User: What is the starting design, and how does it sit on its target?

Target, a DUF4365 domain-containing protein from Nocardiaceae: MTVVAVPHPHYGLDLNGAKSRYSLSYLYAVCSQAGCTVIETPQDSDVHSIDATVQFEEGDVRVQMKCSSTHRMTGSQIRFQLKQQWIDKWRKYQGTTFVVLVLVPEHKADWVQYGDDETVHRTQAYWAEFDKSSTAKSIVIPRANRLDTSTLAKWHSAFAVGFGEEAAS

Starting minibinder, 72 residues: RYYNRGGYDYYEERYRFPRGRGDDDDEEYDRYLDYLLDYYAPIFWDEDDDDDDDNLYAYEDGNTIYVVFERQ

Advisor: All structures and outcomes here come from computation, not measurement. The binder's third strand pairs with a target strand, L56 and A58 making backbone hydrogen bonds to target Q81 and R79. The binder's helix lies over those same target residues, its acidic loop runs past target K83 and Q85, and its fourth strand meets target S68 to T70. Each round mutates the parent sequence, the best binder so far.

User: The first round is D61V/E70Y. What happens?

Advisor: D61 grazes target T74, while E70 forms a salt bridge with target K19 and hydrogen bonds with S68, S69 and T70. The variant scores far below the parent and has no reliable placement. A bulky tyrosine probably cannot reproduce glutamate's polar network, though D61V may contribute.

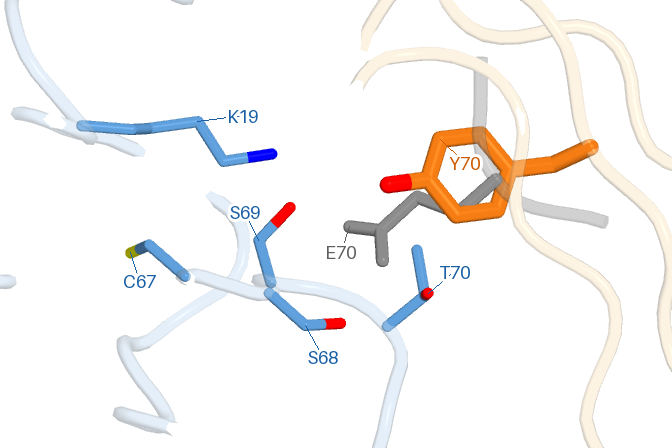
E70Y beside target K19 and C67 to T70, with the old side chain gray, the new one orange and target residues blue. Throughout, dashed lines are the polar contacts of just the one model drawn; only those that persist from model to model count as bonds in the text.

User: What about Y10T/L37E?

Advisor: Y10 rests on target T70, and L37 on target R79 and Q81. The modelled interface deteriorates. T10 still reaches T70, and E37 hydrogen-bonds to Q81 but leaves R79, while binder W45 loses contact with target Q81 and L82. Losing leucine's nonpolar cover may be the cost.

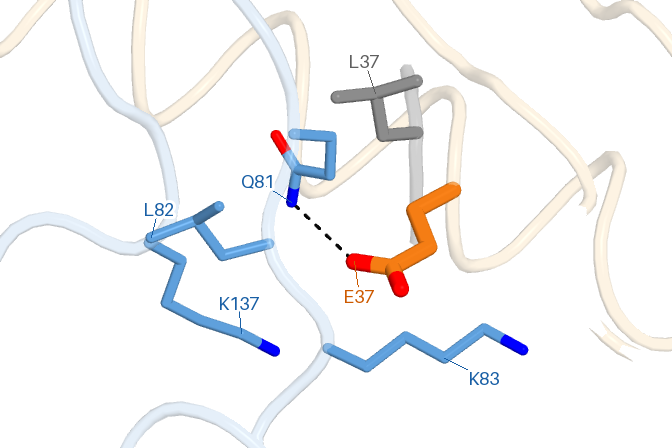
L37E near target Q81, L82, K83 and K137, with the old binder overlaid on the new pose.

User: And D50L/E70Q?

Advisor: D50 forms a salt bridge with target K89, and E70 has one with target K19. The result is a predicted loss. L50 leans on target Q85, and Q70 keeps hydrogen bonds to target S68, S69 and T70. Both salt bridges disappear, so removing either charge could be responsible.

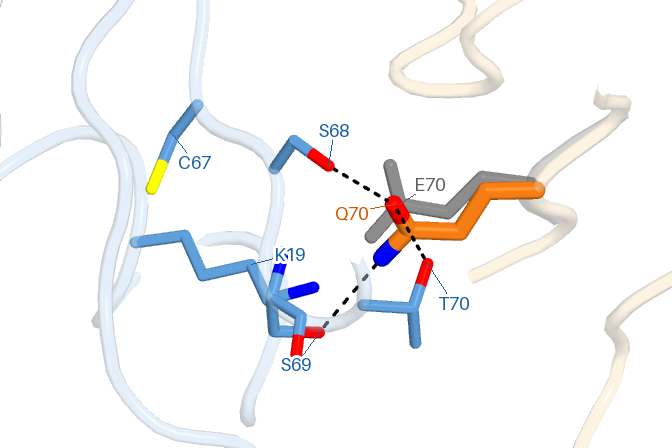
E70Q with target K19 and C67 to T70.

User: How does W45F/Q72N fare?

Advisor: W45 lies against target Q81, L82, K83 and W86, and Q72 hydrogen-bonds to target K19 and the C67 backbone. The score is essentially unchanged, and the parent stays. F45 retains Q81 and K83, and N72 retains the K19 bond, suggesting that the larger side chains' extra reach adds little.

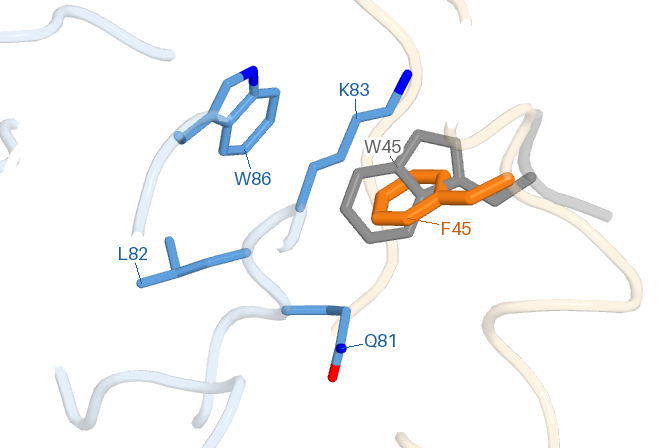
W45F with target Q81, L82, K83 and W86.

User: What does D48Q/D52E do in the acidic loop?

Advisor: D48's backbone bonds to target Q85, and D52 forms a salt bridge with target K83. The predicted effect is neutral. Q48 only brushes Q85, and E52 only brushes target W86, so the original contacts seem dispensable.

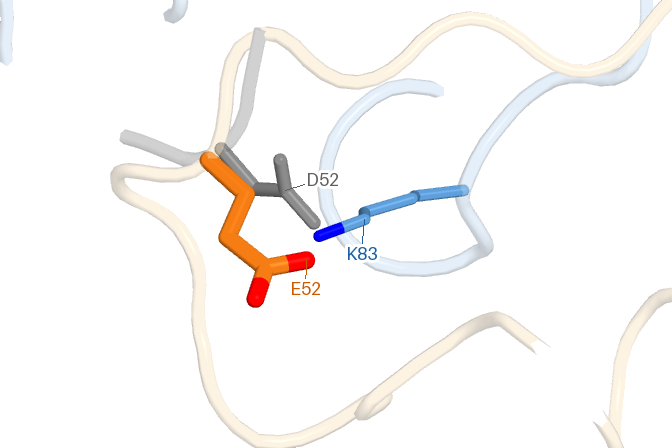
D52E beside target K83.

User: What comes of W45Y/V68I?

Advisor: W45 covers target Q81 to K83 and W86, while V68 hardly reaches target T70. This variant scores above the parent and replaces it. Y45 stays against Q81 and K83 and adds a hydrogen bond to the Q81 backbone, while I68 makes no lasting contact. Binder D52 trades its K83 salt bridge for bonds to target K66 and W86. Tyrosine's hydroxyl, which phenylalanine lacks, is a plausible cause, although V68I is not tested separately.

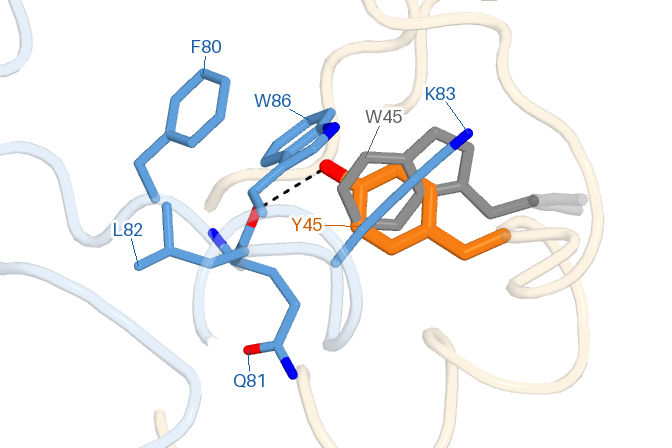
W45Y with target F80 to K83 and W86.

User: Next is L33R/D34S, in the helix.

Advisor: Both original residues lie against target R79, with D34 also forming a salt bridge to it and a hydrogen bond to target S138. The predicted loss is large, and no dependable pose emerges. Replacing nonpolar L33 with a positive charge beside R79 may be harmful, or serine may be too short to cover it. The parent stays.

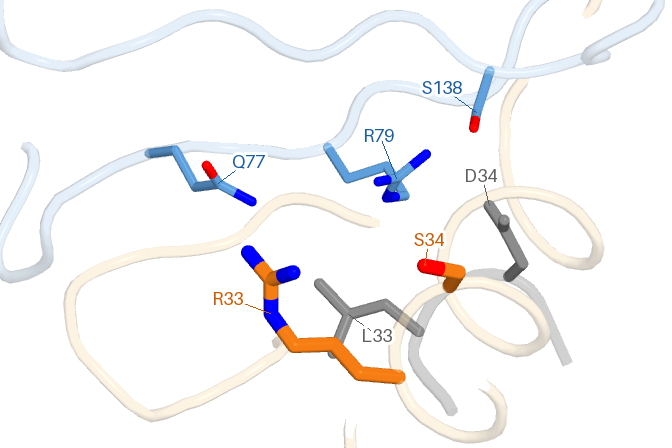
L33R/D34S overlaid on the parent's pose, with target Q77, R79 and S138.

User: What about R5N/D61N?

Advisor: R5 makes a salt bridge with target E106, and D61 rests on target T74. The variant scores level with the parent, which is kept. N5 loses its hold and N61 just skims T74, so these outlying contacts probably contribute little.

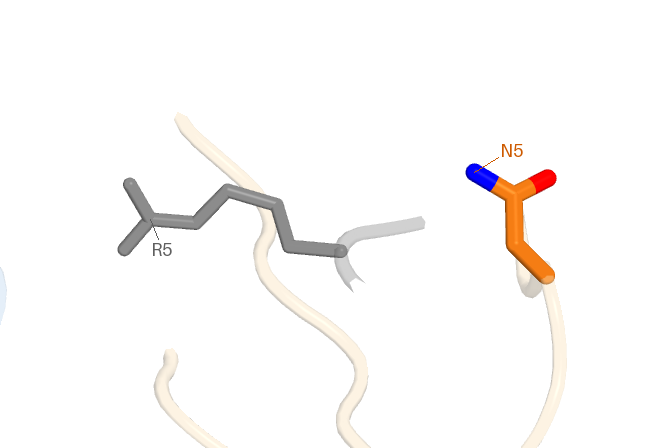
R5N with the old binder overlaid on the new pose and no target residue near enough to draw.

User: And E47N/L56Y?

Advisor: E47 is at the fringe of target Q85, whereas L56 pairs its backbone with target Q81 and nestles against it. The modelled interface deteriorates sharply, leaving the binder's position uncertain. L56Y is the likelier cause, since a large ring could disturb the strand pairing.

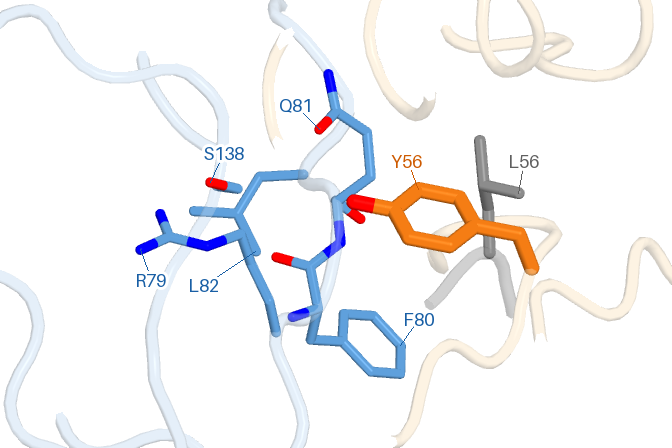
L56Y overlaid on the parent's pose, with target R79 to L82 and S138.

User: How does L37F/D53G compare?

Advisor: L37 covers target R79 and Q81, and D53 hydrogen-bonds to target N16. The variant is inferior by the score. F37 keeps leucine's contacts and reaches target S138, but binder D34 loses its bond to that serine, and G53 scarcely meets N16. Crowding by the ring or the missing aspartate could each explain it.

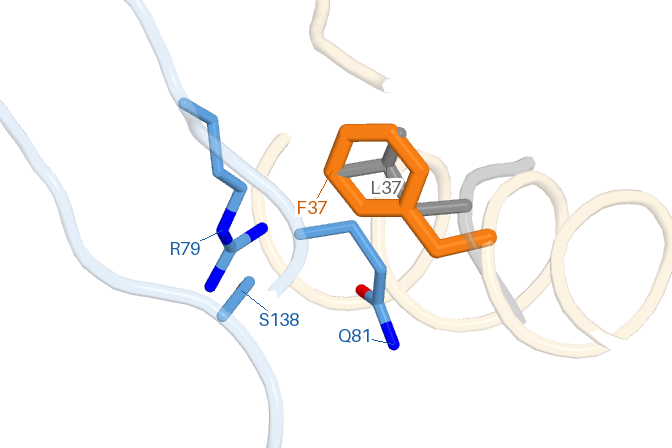
L37F with target R79, Q81 and S138.

User: What happens with L33M/D34E?

Advisor: L33 and D34 both contact target R79, and D34 also bonds to target S138. There is no clear predicted change, so the parent stands. M33 shifts to target Q77, while E34 lies along R79 without the salt bridge or the S138 bond. Those polar links appear less important than their chemistry suggests.

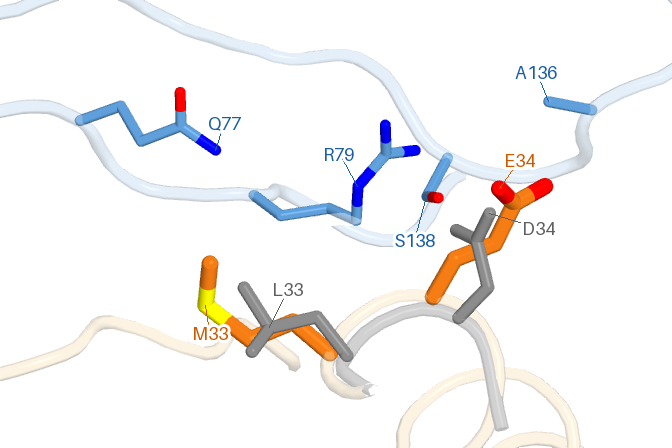
L33M/D34E with target Q77, R79, A136 and S138.

User: And D38L/L56Q?

Advisor: D38 lightly touches target Q81, the residue L56 pairs with and rests against. The predicted effect is strongly negative, with no trustworthy pose. Both variants that replace L56 fare this way, suggesting that a compact nonpolar side chain supports the paired strand, though each carries a second mutation.

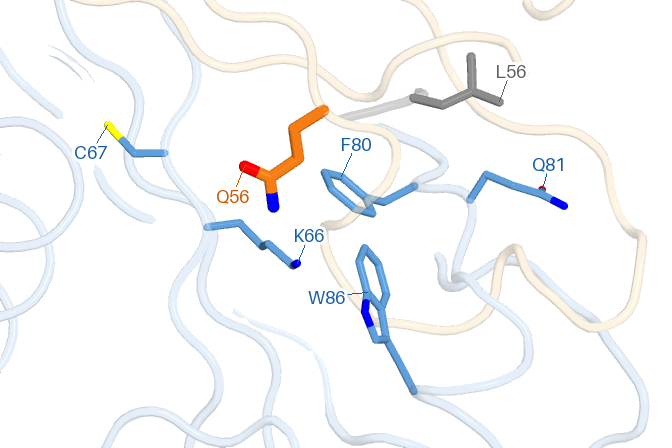
L56Q overlaid on the parent's pose, with target K66, C67, F80, Q81 and W86.

User: What about L37F/D50E?

Advisor: L37 sits over target R79 and Q81, and D50 now only grazes target Q85. The pair scores below the parent, even though E50 gains a salt bridge with target K89. F37 again reaches target S138 as binder D34 loses its bond there. Two losses with different partners point toward phenylalanine being too bulky.

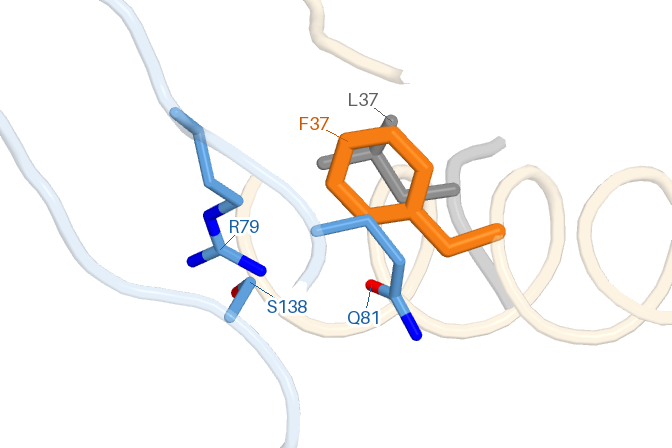
L37F beside target R79, Q81 and S138.

User: What does D34E/D51E do?

Advisor: D34 engages target R79 and S138, and binder D51 bonds through its backbone to target K83. The modelled interface holds about level, and the parent is retained. E34 rests against target R79 and A136, while E51 has no persistent contact. Binder D30 also loses its R79 salt bridge, though new bonds from binder E70 to target K19 and S69 may compensate.

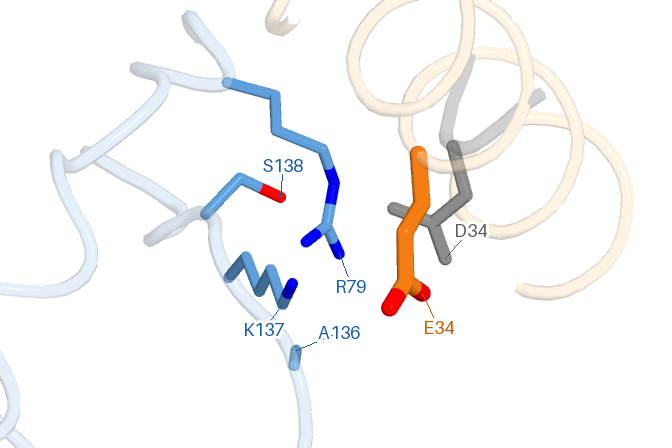
D34E with target R79, A136, K137 and S138.

User: And D54W/A58E?

Advisor: D54 sits loosely among target K66, F80, K83 and W86, and A58 pairs its backbone with target R79. The variant is far inferior by the score. Neither new residue keeps a stable contact, so the pairing at position 58 is gone. Either larger side chain might push the strand away.

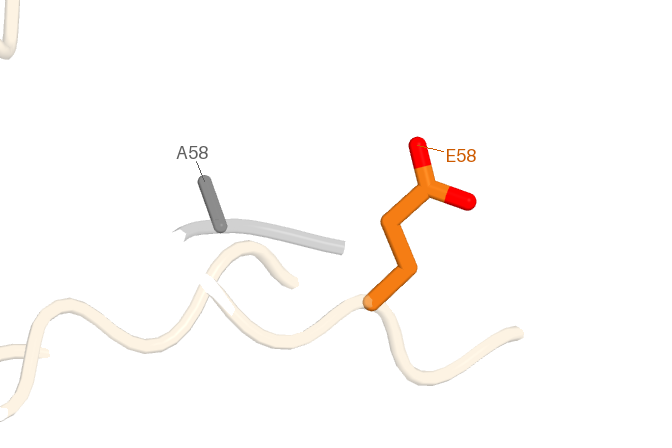
A58E with the old binder overlaid on the new pose and no target residue within drawing range.

User: How does L33V/D34R fare?

Advisor: L33 leans on target R79, and D34 has its salt bridge there and its bond to target S138. The result is a predicted gain, and this becomes the parent sequence. V33 and R34 both lie against R79, despite the two arginines' like charges. Binder D38 gains a bond to target Q81, D52 gains one to target Q64, and I68 settles on target T70. These adjustments may outweigh the repulsion, but the contacts do not fully explain the gain or assign it to either mutation.

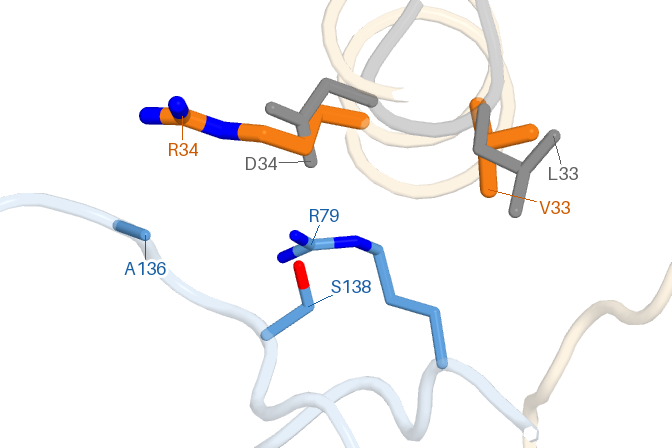
L33V/D34R with target R79, A136 and S138.

User: What comes of D61S/E70A?

Advisor: D61 skims target T74, and E70 hydrogen-bonds to target S68, T70 and the S69 backbone. The variant scores far below its parent. S61 remains marginal, A70 keeps only a faint touch on T70, and the binder shifts, losing contacts with target L15 and Q81. Since the round with D61N is neutral, the loss of E70's network is the likelier cause.

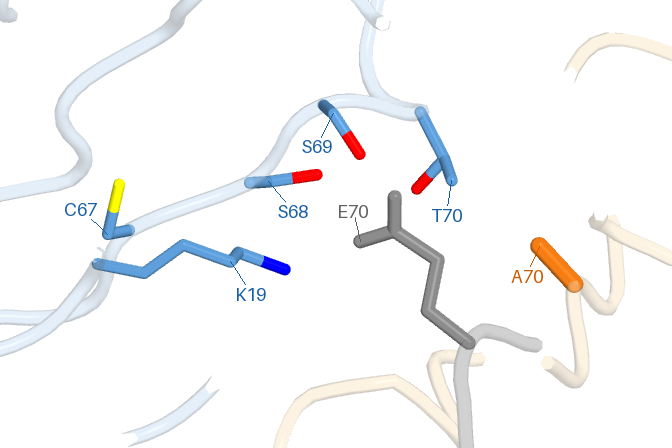
E70A with target K19 and C67 to T70.

User: And G6P/D30K?

Advisor: G6 brushes target L15, and D30 forms a salt bridge with target R79. The predicted effect is negative. K30 hardly meets R79, P6 makes no regular contact, and binder Y8 comes off L15. Another positive charge near R79 may be unfavorable, or proline may distort the loop before Y8.

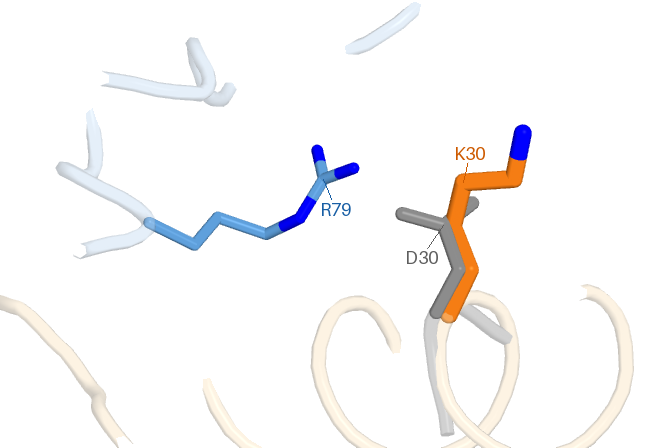
D30K beside target R79.

User: Which design is best overall?

Advisor: The one carrying L33V/D34R/W45Y/V68I. It scores far above the start, and its interface is predicted with confidence.

Final sequence: RYYNRGGYDYYEERYRFPRGRGDDDDEEYDRYVRYLLDYYAPIFYDEDDDDDDDNLYAYEDGNTIYVIFERQ

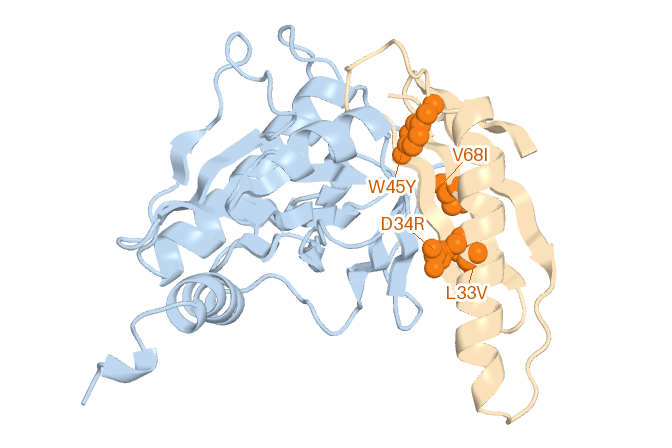
The final complex, with the target pale blue, the binder pale orange and side chains that differ from the start as orange spheres.

User: So what does this target want from a binder?

Advisor: The predictions favor a strand paired with target R79 and Q81, with leucine at binder position 56 and a small alanine at 58. They also favor glutamate at 70, which hydrogen-bonds to target S68 to T70. Tyrosine at 45, carried forward with isoleucine at 68, offers both a ring and a hydrogen bond to target Q81.

Over target R79, the favored helix has aspartate at 30, nonpolar valine at 33 with arginine at 34, and leucine at 37. Position 34 need not be acidic, and binder positions 5, 48, 51, 52 and 72 appear tolerant of the substitutions tried.

Because mutations come in pairs, individual effects remain inferences. With that limit, the predictions argue against replacing L56 or E70, enlarging both D54 and A58, putting phenylalanine or glutamate at 37, or placing a positive charge at 30 or 33.